The target is the molybdopterin synthase catalytic subunit from a Gammaproteobacteria bacterium.

Target sequence: MIILVIKEINNTNIKFMDSVILTSKLIEPYKLIEDYQDENCNLKYSGGQSIFIGYMRETNQSRSDIISMKLDHYPEMTKKYLVKLTENIKNNYNLHNTLIAHRVGEVFPENCLVVVACWSTHRKDSIDAVKNILEDLKHNAPLWKKEFFIDKSSEWVEKNT

Starting minibinder sequence: MTPREESIVERGAELVARMNRAGGPLGRDDNPNAVPDPNLEPEQDPVVKEFAALPEDEQDEIFDRVMELAAERR

Modelled complex:
């Protein structure tokens, strides 16, 4: 198994992995970060890396019975937003690399929703960049999280069809 | 900009502003001032397909105007 994974990595075009990823597929955050770093980063010159990984919880401030959610978006607008965000961050911070991956579509508890990773010569730049990316996402991203809850009625399935 | 493109900007900005006011990608948990919007169905809005059908260079121009206007409205 490990040999097959190494063969696929060595035999594929992993070298040009996108720094902006918008996907409806499961995100494996640590593998994604490792693969991106192996293909795109020169750690000889990177003194700091900062990472944020966001997950779906079963709870929010109001409820504790969330069973799924949908991350709805304005598709082409969202991709352009994320690309522009990475460009702005690189202009404002001394970064070597930036990775933003965001999930869309239906998600379930424990699923990874977002990965933000920044590499820089000095740790302050990567830490500050990750913080600013997250604040920008919060306020400006054309994404919306819709949560679904357990219906307490005894006829849950029959009434909802 | 054509009247069709101006309409796409207007409706796109309102859609984005609605999404932001409803809590955005972090939801109400990290945005306590968010206002529920039960009728919000972003992917079903006709403007989504209209924007996607535009040539890439027109999308880039419209994107800047949409995001600026949405920020003013939220």
């Amino acid at each position: 198994m490990i040999i097959l994974v190494i063969k696929e990595i060595n035999n594929t075009n992993i070298k040009f992995m996108d720094s902006v990823i918008l996907t409806s597929k499961l995100i494996e955050p640590y593998k994604l970060i490792e693969d991106y770093q192996d293909e795109n980063c020169n750690l000889k010159y990177s003194g700091g890396q900062s990472i944020f990984i966001g997950y779906m919880r079963e709870t929010n401030q109001s409820r504790s019975d969330i069973i799924s959610m949908k991350l709805d978006h304005y598709p082409e607008m969202t991709k352009k937003y994320l690309v522009k965000l990475t460009e702005n961050i690189k202009n404002n911070y001394n970064l070597h690399n930036t990775l933003i991956a965001h999930r869309v579509g239906e998600v379930f508890p424990e699923n990874c929703l977002v990965v933000v990773a920044c590499w820089s010569t000095h740790r302050k730049d990567s830490i500050d960049a990750v913080k600013n990316i997250l604040e920008d996402l919060k306020h400006n991203a054309p994404l919306w999280k819709k949560e679904f809850f357990i219906d307490k009625s005894s006829e849950w399935v029959e009434k909802n069809t | 900009m054509t009247p069709r493109e101006e309409s796409i900007v207007e409706r796109g900005a309102e859609l984005v502003a609605r999404m932001n006011r409803a809590g955005g990608p972090l939801g109400r948990d990290d945005n306590p001032n968010a206002v529920p919007d039960p009728n919000l169905e972003p992917e079903q809005d006709p403007v989504v397909k209209e924007f996607a059908a535009l040539p890439e260079d027109e999308q880039d121009e419209i994107f800047d105007r949409v995001m600026e206007l949405a920020a003013e409205r939220r």

Every structure and every change in binding described here is a prediction, not a measurement.

Trial 1 makes the binder mutations p.Leu40Tyr/p.Met67Leu, which are predicted to be highly detrimental to binding relative to the reference, meaning the best design so far (here the starting one). Leu40, in a loop, rests against target Trp144, while Met67 in helix 3 meets target Met77 and Tyr81. The variant has no reliable placement on the target. Both side chains keep much of their hydrophobic character, so shape may matter, but neither mutation can be blamed alone.

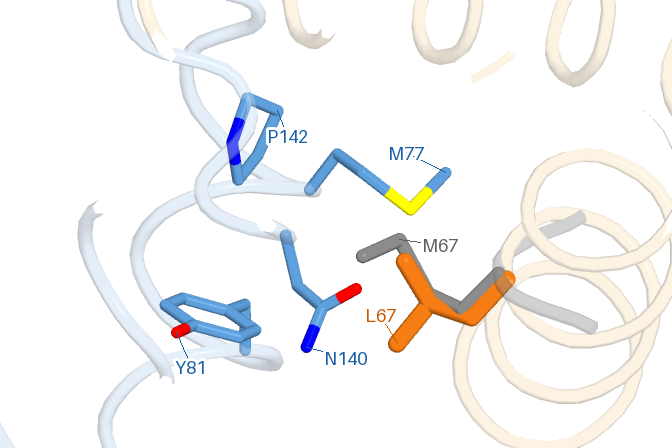
Binder p.Met67Leu is overlaid on the reference pose near target Met77 and Tyr81, with the old side chain gray, the new one orange and target residues blue. These views use one predicted model apiece and draw its polar contacts as dashes; some don't hold up in repeat predictions, and the text doesn't count them.

Trial 2 tests p.Leu26Arg/p.Phe63Asp. All told, this variant is predicted to bind far more weakly. The binder's loop residue Leu26 lies against target Lys138, and Phe63 in helix 3 contacts target Met77, Lys80, Tyr81 and Lys84. No dependable complex emerges after mutation. Arginine may be repelled by Lys138, and aspartate, despite the nearby lysines, lacks the broad packing surface of a ring. Either could account for the loss.

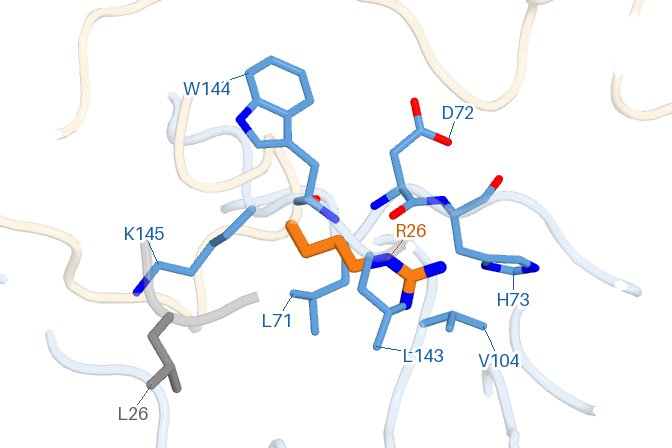
Binder p.Leu26Arg is overlaid on the reference pose, with target Leu143, Trp144 and Lys145.

In trial 3, p.Glu43Tyr is computed to be strongly unfavorable for binding. Glu43, in a binder loop, touches target Asp72 and His73. Removing a negative charge beside Asp72 should ease repulsion, yet the tyrosine variant cannot be positioned with confidence. A bulky ring may simply not fit this part of the loop.

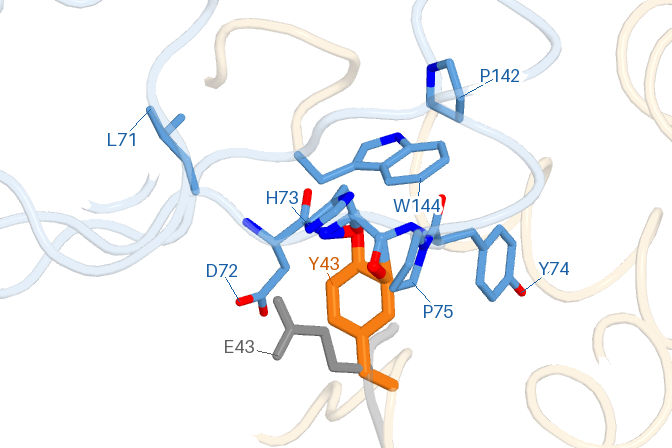
Binder p.Glu43Tyr is shown with target Asp72, His73, Tyr74 and Pro75.

With p.Pro25Ala/p.Pro42Arg in trial 4, predicted binding comes out much weaker than for the reference. Both prolines occupy loop positions, Pro25 against target Ala141 and Leu143, and Pro42 against target Asp72 and Trp144. The variant's binding mode is uncertain. Proline supplies nonpolar surface and restrains the backbone, so the loop may lose packing or rigidity, though the two effects of mutation at these sites cannot be separated.

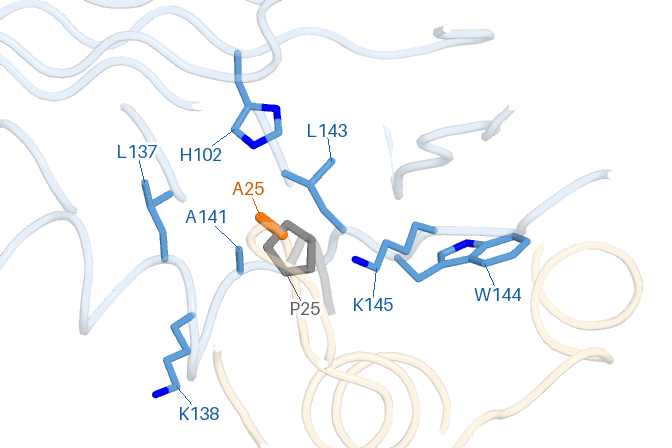
Binder p.Pro25Ala is shown with target Ala141 and Leu143.

In trial 5, the predicted effect of p.Ile8Ser on binding is strongly negative. Ile8 in binder helix 1 has no lasting contact with the target, and the serine variant yields no trustworthy pose, so contacts offer no explanation. Isoleucine may help hold the binder's own helices together in a way that a small polar residue cannot.

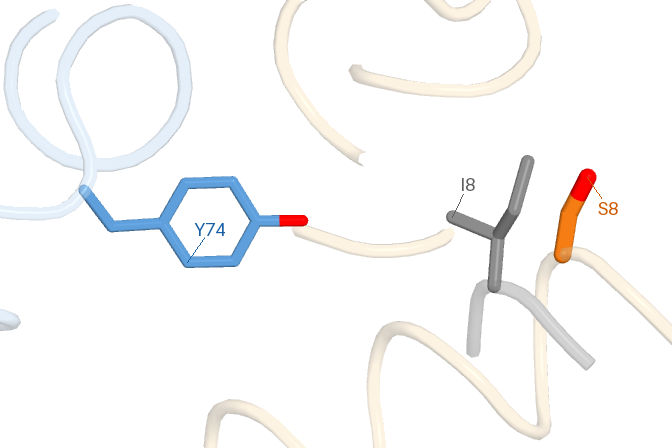
Binder p.Ile8Ser is overlaid on the reference pose, with target Tyr74.

Trial 6 introduces p.Leu26Asn, which is expected to be detrimental relative to the reference. Asparagine keeps the hydrogen bond from the binder backbone to target Lys145 but gives up leucine's packing against target Lys138. Binder Pro25 moves its contact from target Ala141 to Lys138, and binder Asp30 loses its backbone hydrogen bond to that lysine. The lysine's hydrocarbon stem seems to prefer a nonpolar neighbor.

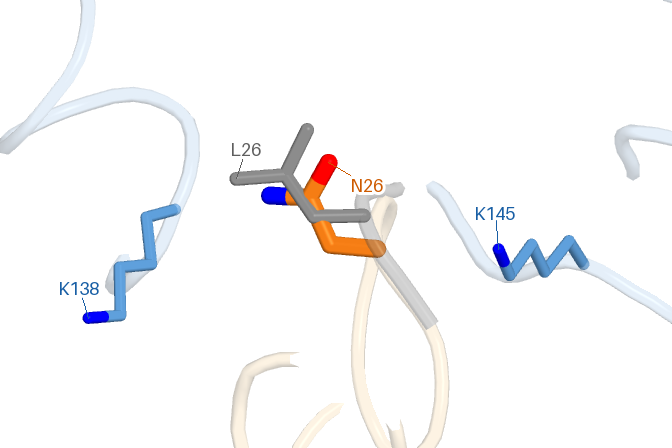
Binder p.Leu26Asn is shown with target Lys138 and Lys145.

Trial 7 tests p.Asp64Glu. All told, the variant is predicted to bind more strongly. Asp64 in binder helix 3 has no consistent partner, whereas glutamate forms a salt bridge with target Lys84. The charge is unchanged, so the extra methylene probably provides the necessary reach. A salt bridge also appears between binder Arg28 and target Glu147. This variant becomes the reference.

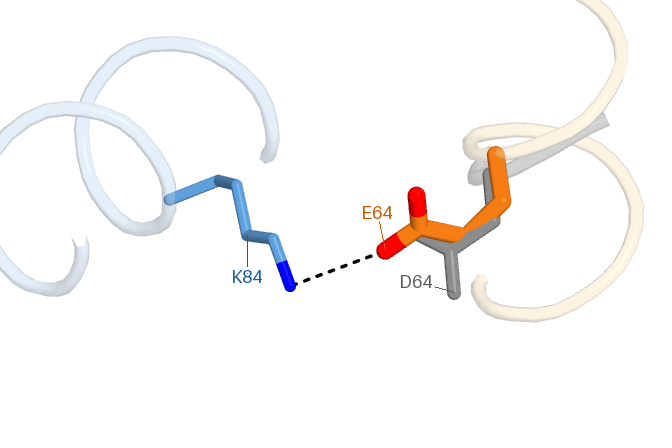
Binder p.Asp64Glu is shown with target Lys84.

For p.Phe51Trp, in trial 8, the prediction is strongly unfavorable. Phe51 projects from binder helix 2 into a patch made by target Tyr74, Glu76, Met77 and Lys80. With tryptophan, no convincing bound arrangement is found. Aromatic character alone appears insufficient, perhaps because the larger indole does not match the space that phenylalanine fills.

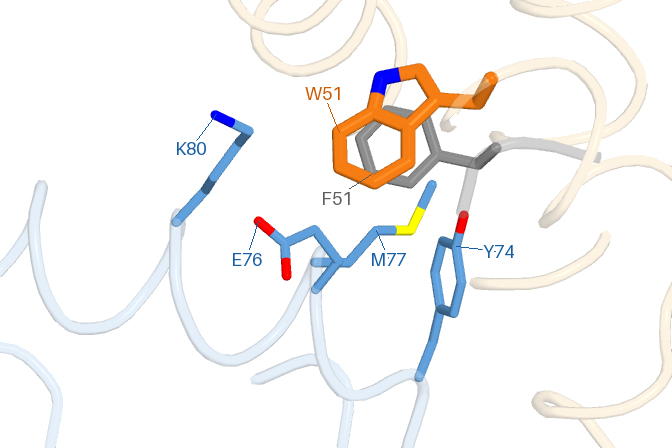
Binder p.Phe51Trp is shown with target Tyr74, Glu76, Met77 and Lys80.

With p.Phe51Ala in trial 9, computed binding comes out far weaker than for the reference. This variant also lacks a reliable pose. A methyl group presumably cannot span the patch from target Tyr74 to Lys80 as the phenyl ring does. Taken with tryptophan, alanine suggests that the site tolerates only a narrow range of sizes.

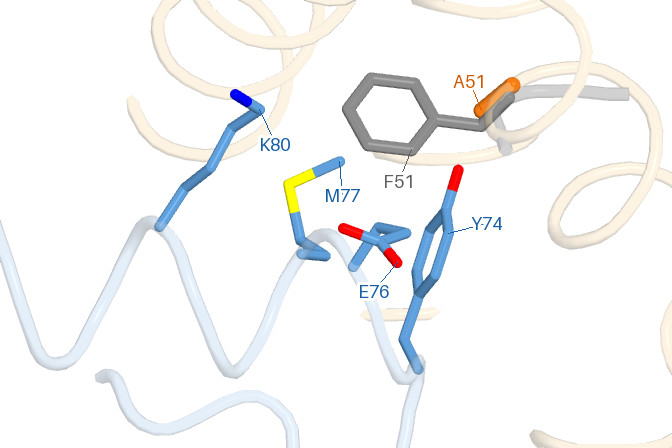
Binder p.Phe51Ala is overlaid on the reference pose, with target Tyr74, Glu76, Met77 and Lys80.

In trial 10, the modelled effect of p.Val47Thr/p.Met67Asn is strongly negative. In the reference, Val47 of helix 2 leans on target Tyr74, and Met67 contacts target Met77, Tyr81 and Asn140. The variant's placement is unresolved. Both mutations bring polar groups to largely nonpolar contacts, where shedding water is probably costly, but their separate contributions are unknown.

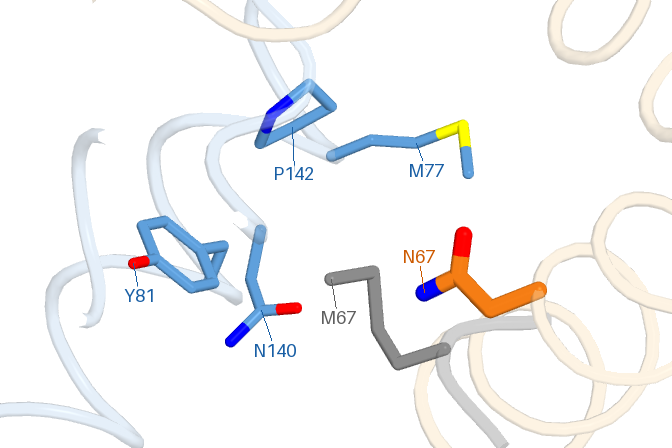
Binder p.Met67Asn is shown with target Met77, Tyr81 and Asn140.

Trial 11 introduces p.Pro25Val/p.Asp30Glu, which is expected to be beneficial relative to the reference. Binder Val25 retains proline's contact with target Leu143 and trades target Ala141 for His102 and Leu137. It also makes a main-chain hydrogen bond with the Leu143 backbone, plausibly because valine has the amide hydrogen that proline lacks. Further along the binder loop, Glu30 forms a salt bridge with target Arg57 in place of aspartate's contacts with target Lys138.

Elsewhere, the backbone of binder Glu43 gains a hydrogen bond to target Asp72, while binder Asn20 and Arg28 lose, respectively, packing against target Asn140 and the salt bridge to target Glu147. Neither mutation can be credited alone, and both join p.Asp64Glu in the new reference.

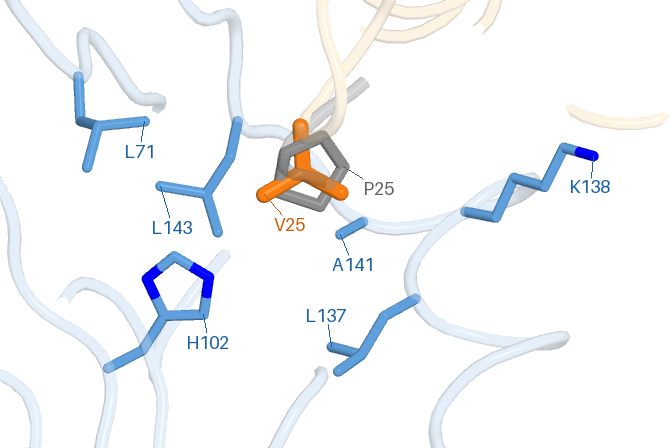
Binder p.Pro25Val is shown with target His102, Leu137, Ala141 and Leu143.

Trial 12 tests p.Val48Thr. All told, the variant is predicted to bind much more weakly. In binder helix 2, threonine touches target Tyr74 and Pro75 just as valine does. Some packing is gained elsewhere, but binder Glu43 loses its backbone hydrogen bond to target Asp72. Since the two side chains are similar in shape, burying a hydroxyl against those rings is a plausible cost.

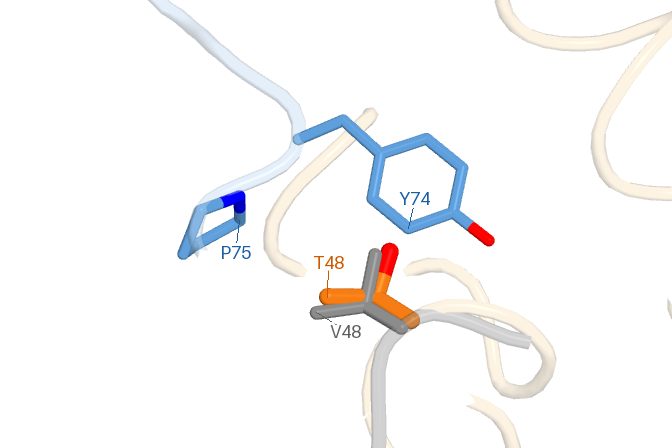
Binder p.Val48Thr is shown with target Tyr74 and Pro75.

In trial 13, p.Asp37Lys is computed to be highly unfavorable. Neither residue at this loop position steadily engages the target, yet the binder shifts. Despite some new packing, the backbone hydrogen bonds from binder Ala22, Gly24 and Val25 to target Trp144, Lys145 and Leu143, respectively, disappear. The charge reversal may act indirectly, disturbing the loop shape that aligns those residues with the target strand.

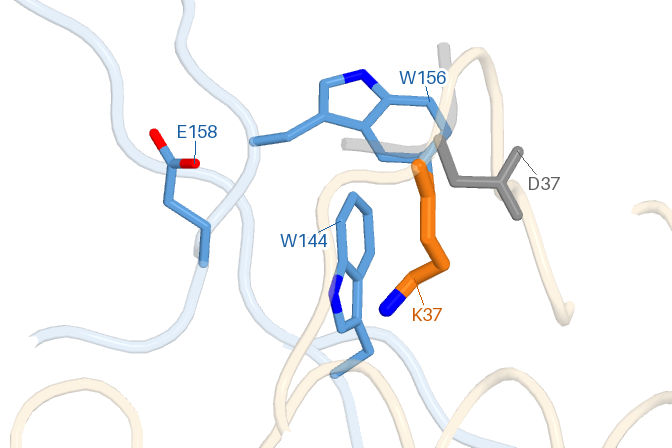
Binder p.Asp37Lys is shown with target Trp144, Trp156 and Glu158.

With p.Glu43Ala/p.Glu64Gln in trial 14, predicted binding comes out weaker than for the reference. Binder Ala43 keeps the backbone hydrogen bond to target Asp72 and removes the like-charge pairing, but no longer packs against Asp72 or target His73. Binder Gln64 only grazes target Lys84, without a salt bridge. Lost packing, lost attraction or both apparently outweigh any relief from repulsion.

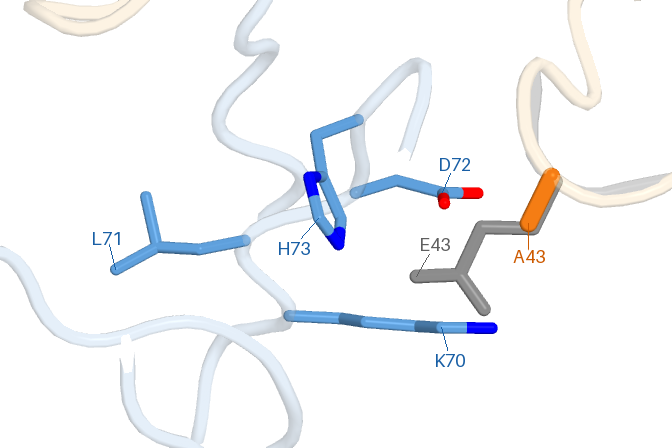
Binder p.Glu43Ala is shown with target Asp72 and His73.

In trial 15, the predicted effect of p.Phe63Tyr/p.Glu64Arg is strongly negative. Binder Tyr63 still meets target Met77, Lys80 and Tyr81 but loses Lys84, and binder Arg64 has no steady partner in place of the salt bridge. Hydrogen bonds from binder Asn20 to target Ala141 and from binder Ala22 to target Trp144 also vanish. Positive charge facing Lys84 is a reasonable suspect, although the added hydroxyl may contribute.

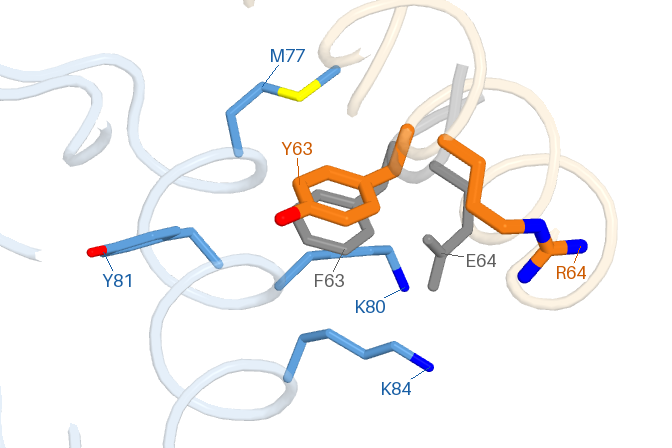
Binder p.Phe63Tyr/p.Glu64Arg is shown with target Met77, Lys80, Tyr81 and Lys84.

Trial 16 introduces p.Gly27Val, which is expected to be highly detrimental relative to the reference. The loop glycine only brushes target Lys145, and valine makes similarly faint contact with target Lys138. Nearby, however, binder Ala22 loses its packing and hydrogen bond with target Trp144, and binder Gly24 loses its backbone pairing with Lys145. Glycine probably permits a loop conformation that branched valine resists.

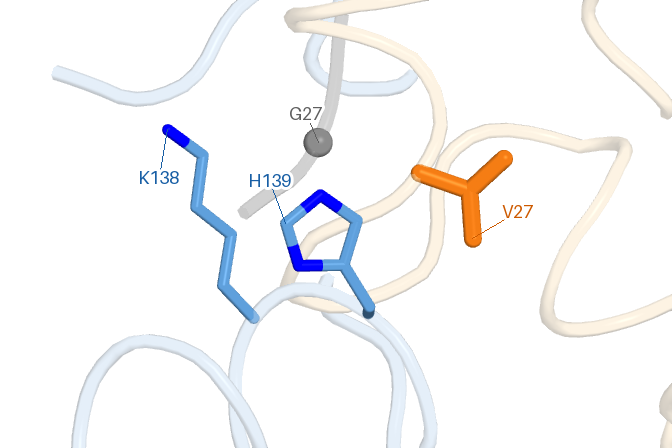
Binder p.Gly27Val is shown with target Lys138 and His139, the reference binder overlaid on the variant's pose.

Trial 17 tests p.Asn20Tyr. All told, the variant is predicted to bind more strongly. Asn20 in binder helix 1 hydrogen-bonds to the backbone of target Ala141. Tyrosine bonds instead to the backbone of target Asn140 and also packs against that residue, so it may help by adding surface while preserving a polar anchor. Binder Val25, Pro42 and Glu43 gain packing against target Ala141, His73 and Pro75, respectively, although Glu43 loses packing against target Asp72 and His73, and binder Met67 leaves target Tyr81. The mutation is carried into the reference.

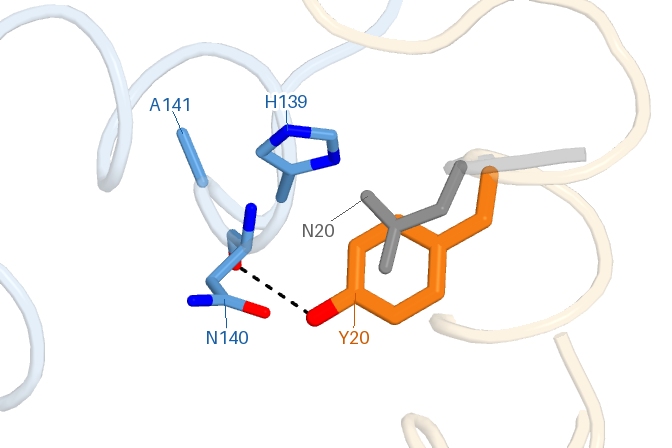
Binder p.Asn20Tyr is shown with target His139, Asn140 and Ala141.

For p.Glu43Pro, in trial 18, the prediction is strongly unfavorable. Proline touches target Asp72 but loses the backbone hydrogen bond to it, along with the contact to target Pro75. Neighboring binder Pro42 also parts from target His73 and Trp144. Proline's missing amide hydrogen and constrained ring may both disturb this loop. Once again, removing the negative charge brings no net predicted benefit.

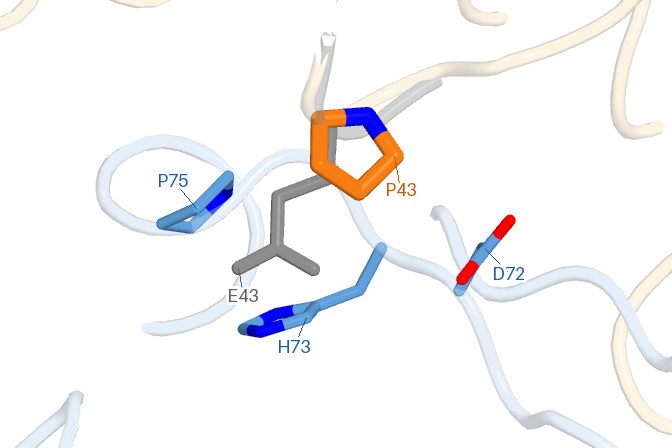
Binder p.Glu43Pro is shown with target Asp72, His73 and Pro75.

With p.Phe51Val in trial 19, modelled binding comes out far weaker than for the reference. Valine scarcely reaches target Tyr74 and loses phenylalanine's contacts with target Glu76, Met77 and Lys80. Binder Glu43 also loses its hydrogen bond to target Asp72. Alongside alanine and tryptophan, this suggests that the site depends on the size and shape of the phenyl ring as well as its hydrophobicity.

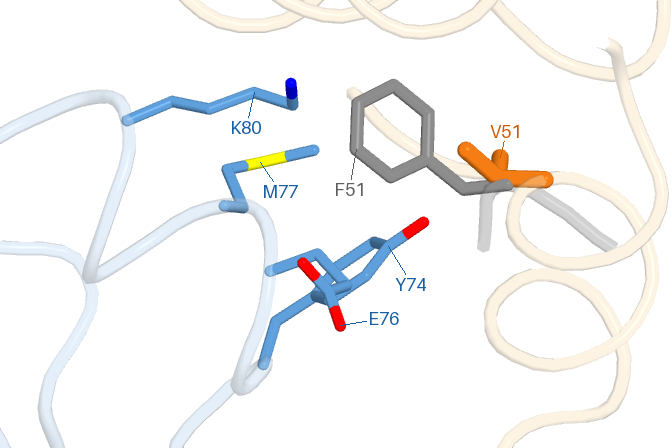
Binder p.Phe51Val is shown with target Tyr74, Glu76, Met77 and Lys80.

The best design overall is that of trial 17, which carries p.Asn20Tyr/p.Pro25Val/p.Asp30Glu/p.Asp64Glu. It is predicted to bind far better than the starting design, and its interface is modelled with confidence.

Final sequence: MTPREESIVERGAELVARMYRAGGVLGRDENPNAVPDPNLEPEQDPVVKEFAALPEDEQDEIFERVMELAAERR

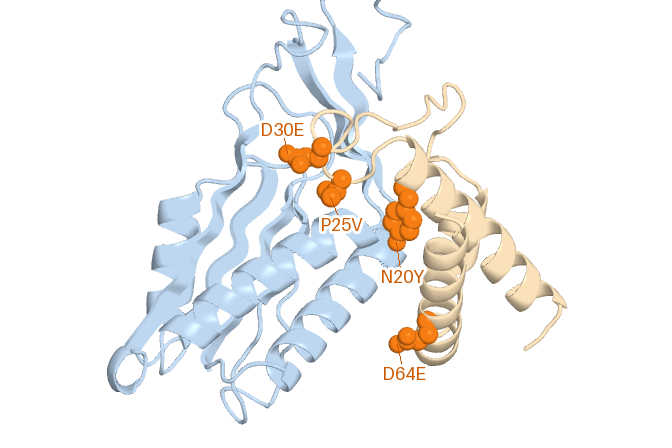
The final complex shows the target in pale blue and the binder in pale orange, with the side chains that differ from the start as orange spheres.

The predictions favor a binder that covers the target surface around Tyr74, Pro75, Met77 and Tyr81 with closely fitting nonpolar side chains. On the binder, the clearest preferences are phenylalanine at 51 and valine at 48. Val47, Phe63 and Met67 complete this packing, though they are tested only in paired mutations. Beside them, binder Glu56 and Asp60 pair with target Lys80, and position 64 is best served by glutamate, which reaches target Lys84.

They also favor backbone hydrogen bonds from binder Ala22, Gly24 and Val25 to the target strand from Leu143 to Lys145, with nonpolar Leu26 and flexible Gly27 alongside. Tyrosine at binder position 20 suits target Asn140, and glutamate at 43 is preferred to the alternatives tried, despite nearby target Asp72. The value of binder Glu30 is uncertain, since it arrives with Val25 and its salt bridge is absent from the final model.

The changes that the predictions disfavor are polar groups in the nonpolar contacts, a larger or smaller residue at binder position 51, and mutations that disrupt the loop's backbone hydrogen bonds. Binder Ile8 and Asp37 add a further caution, that a residue without steady target contact is not necessarily safe to change.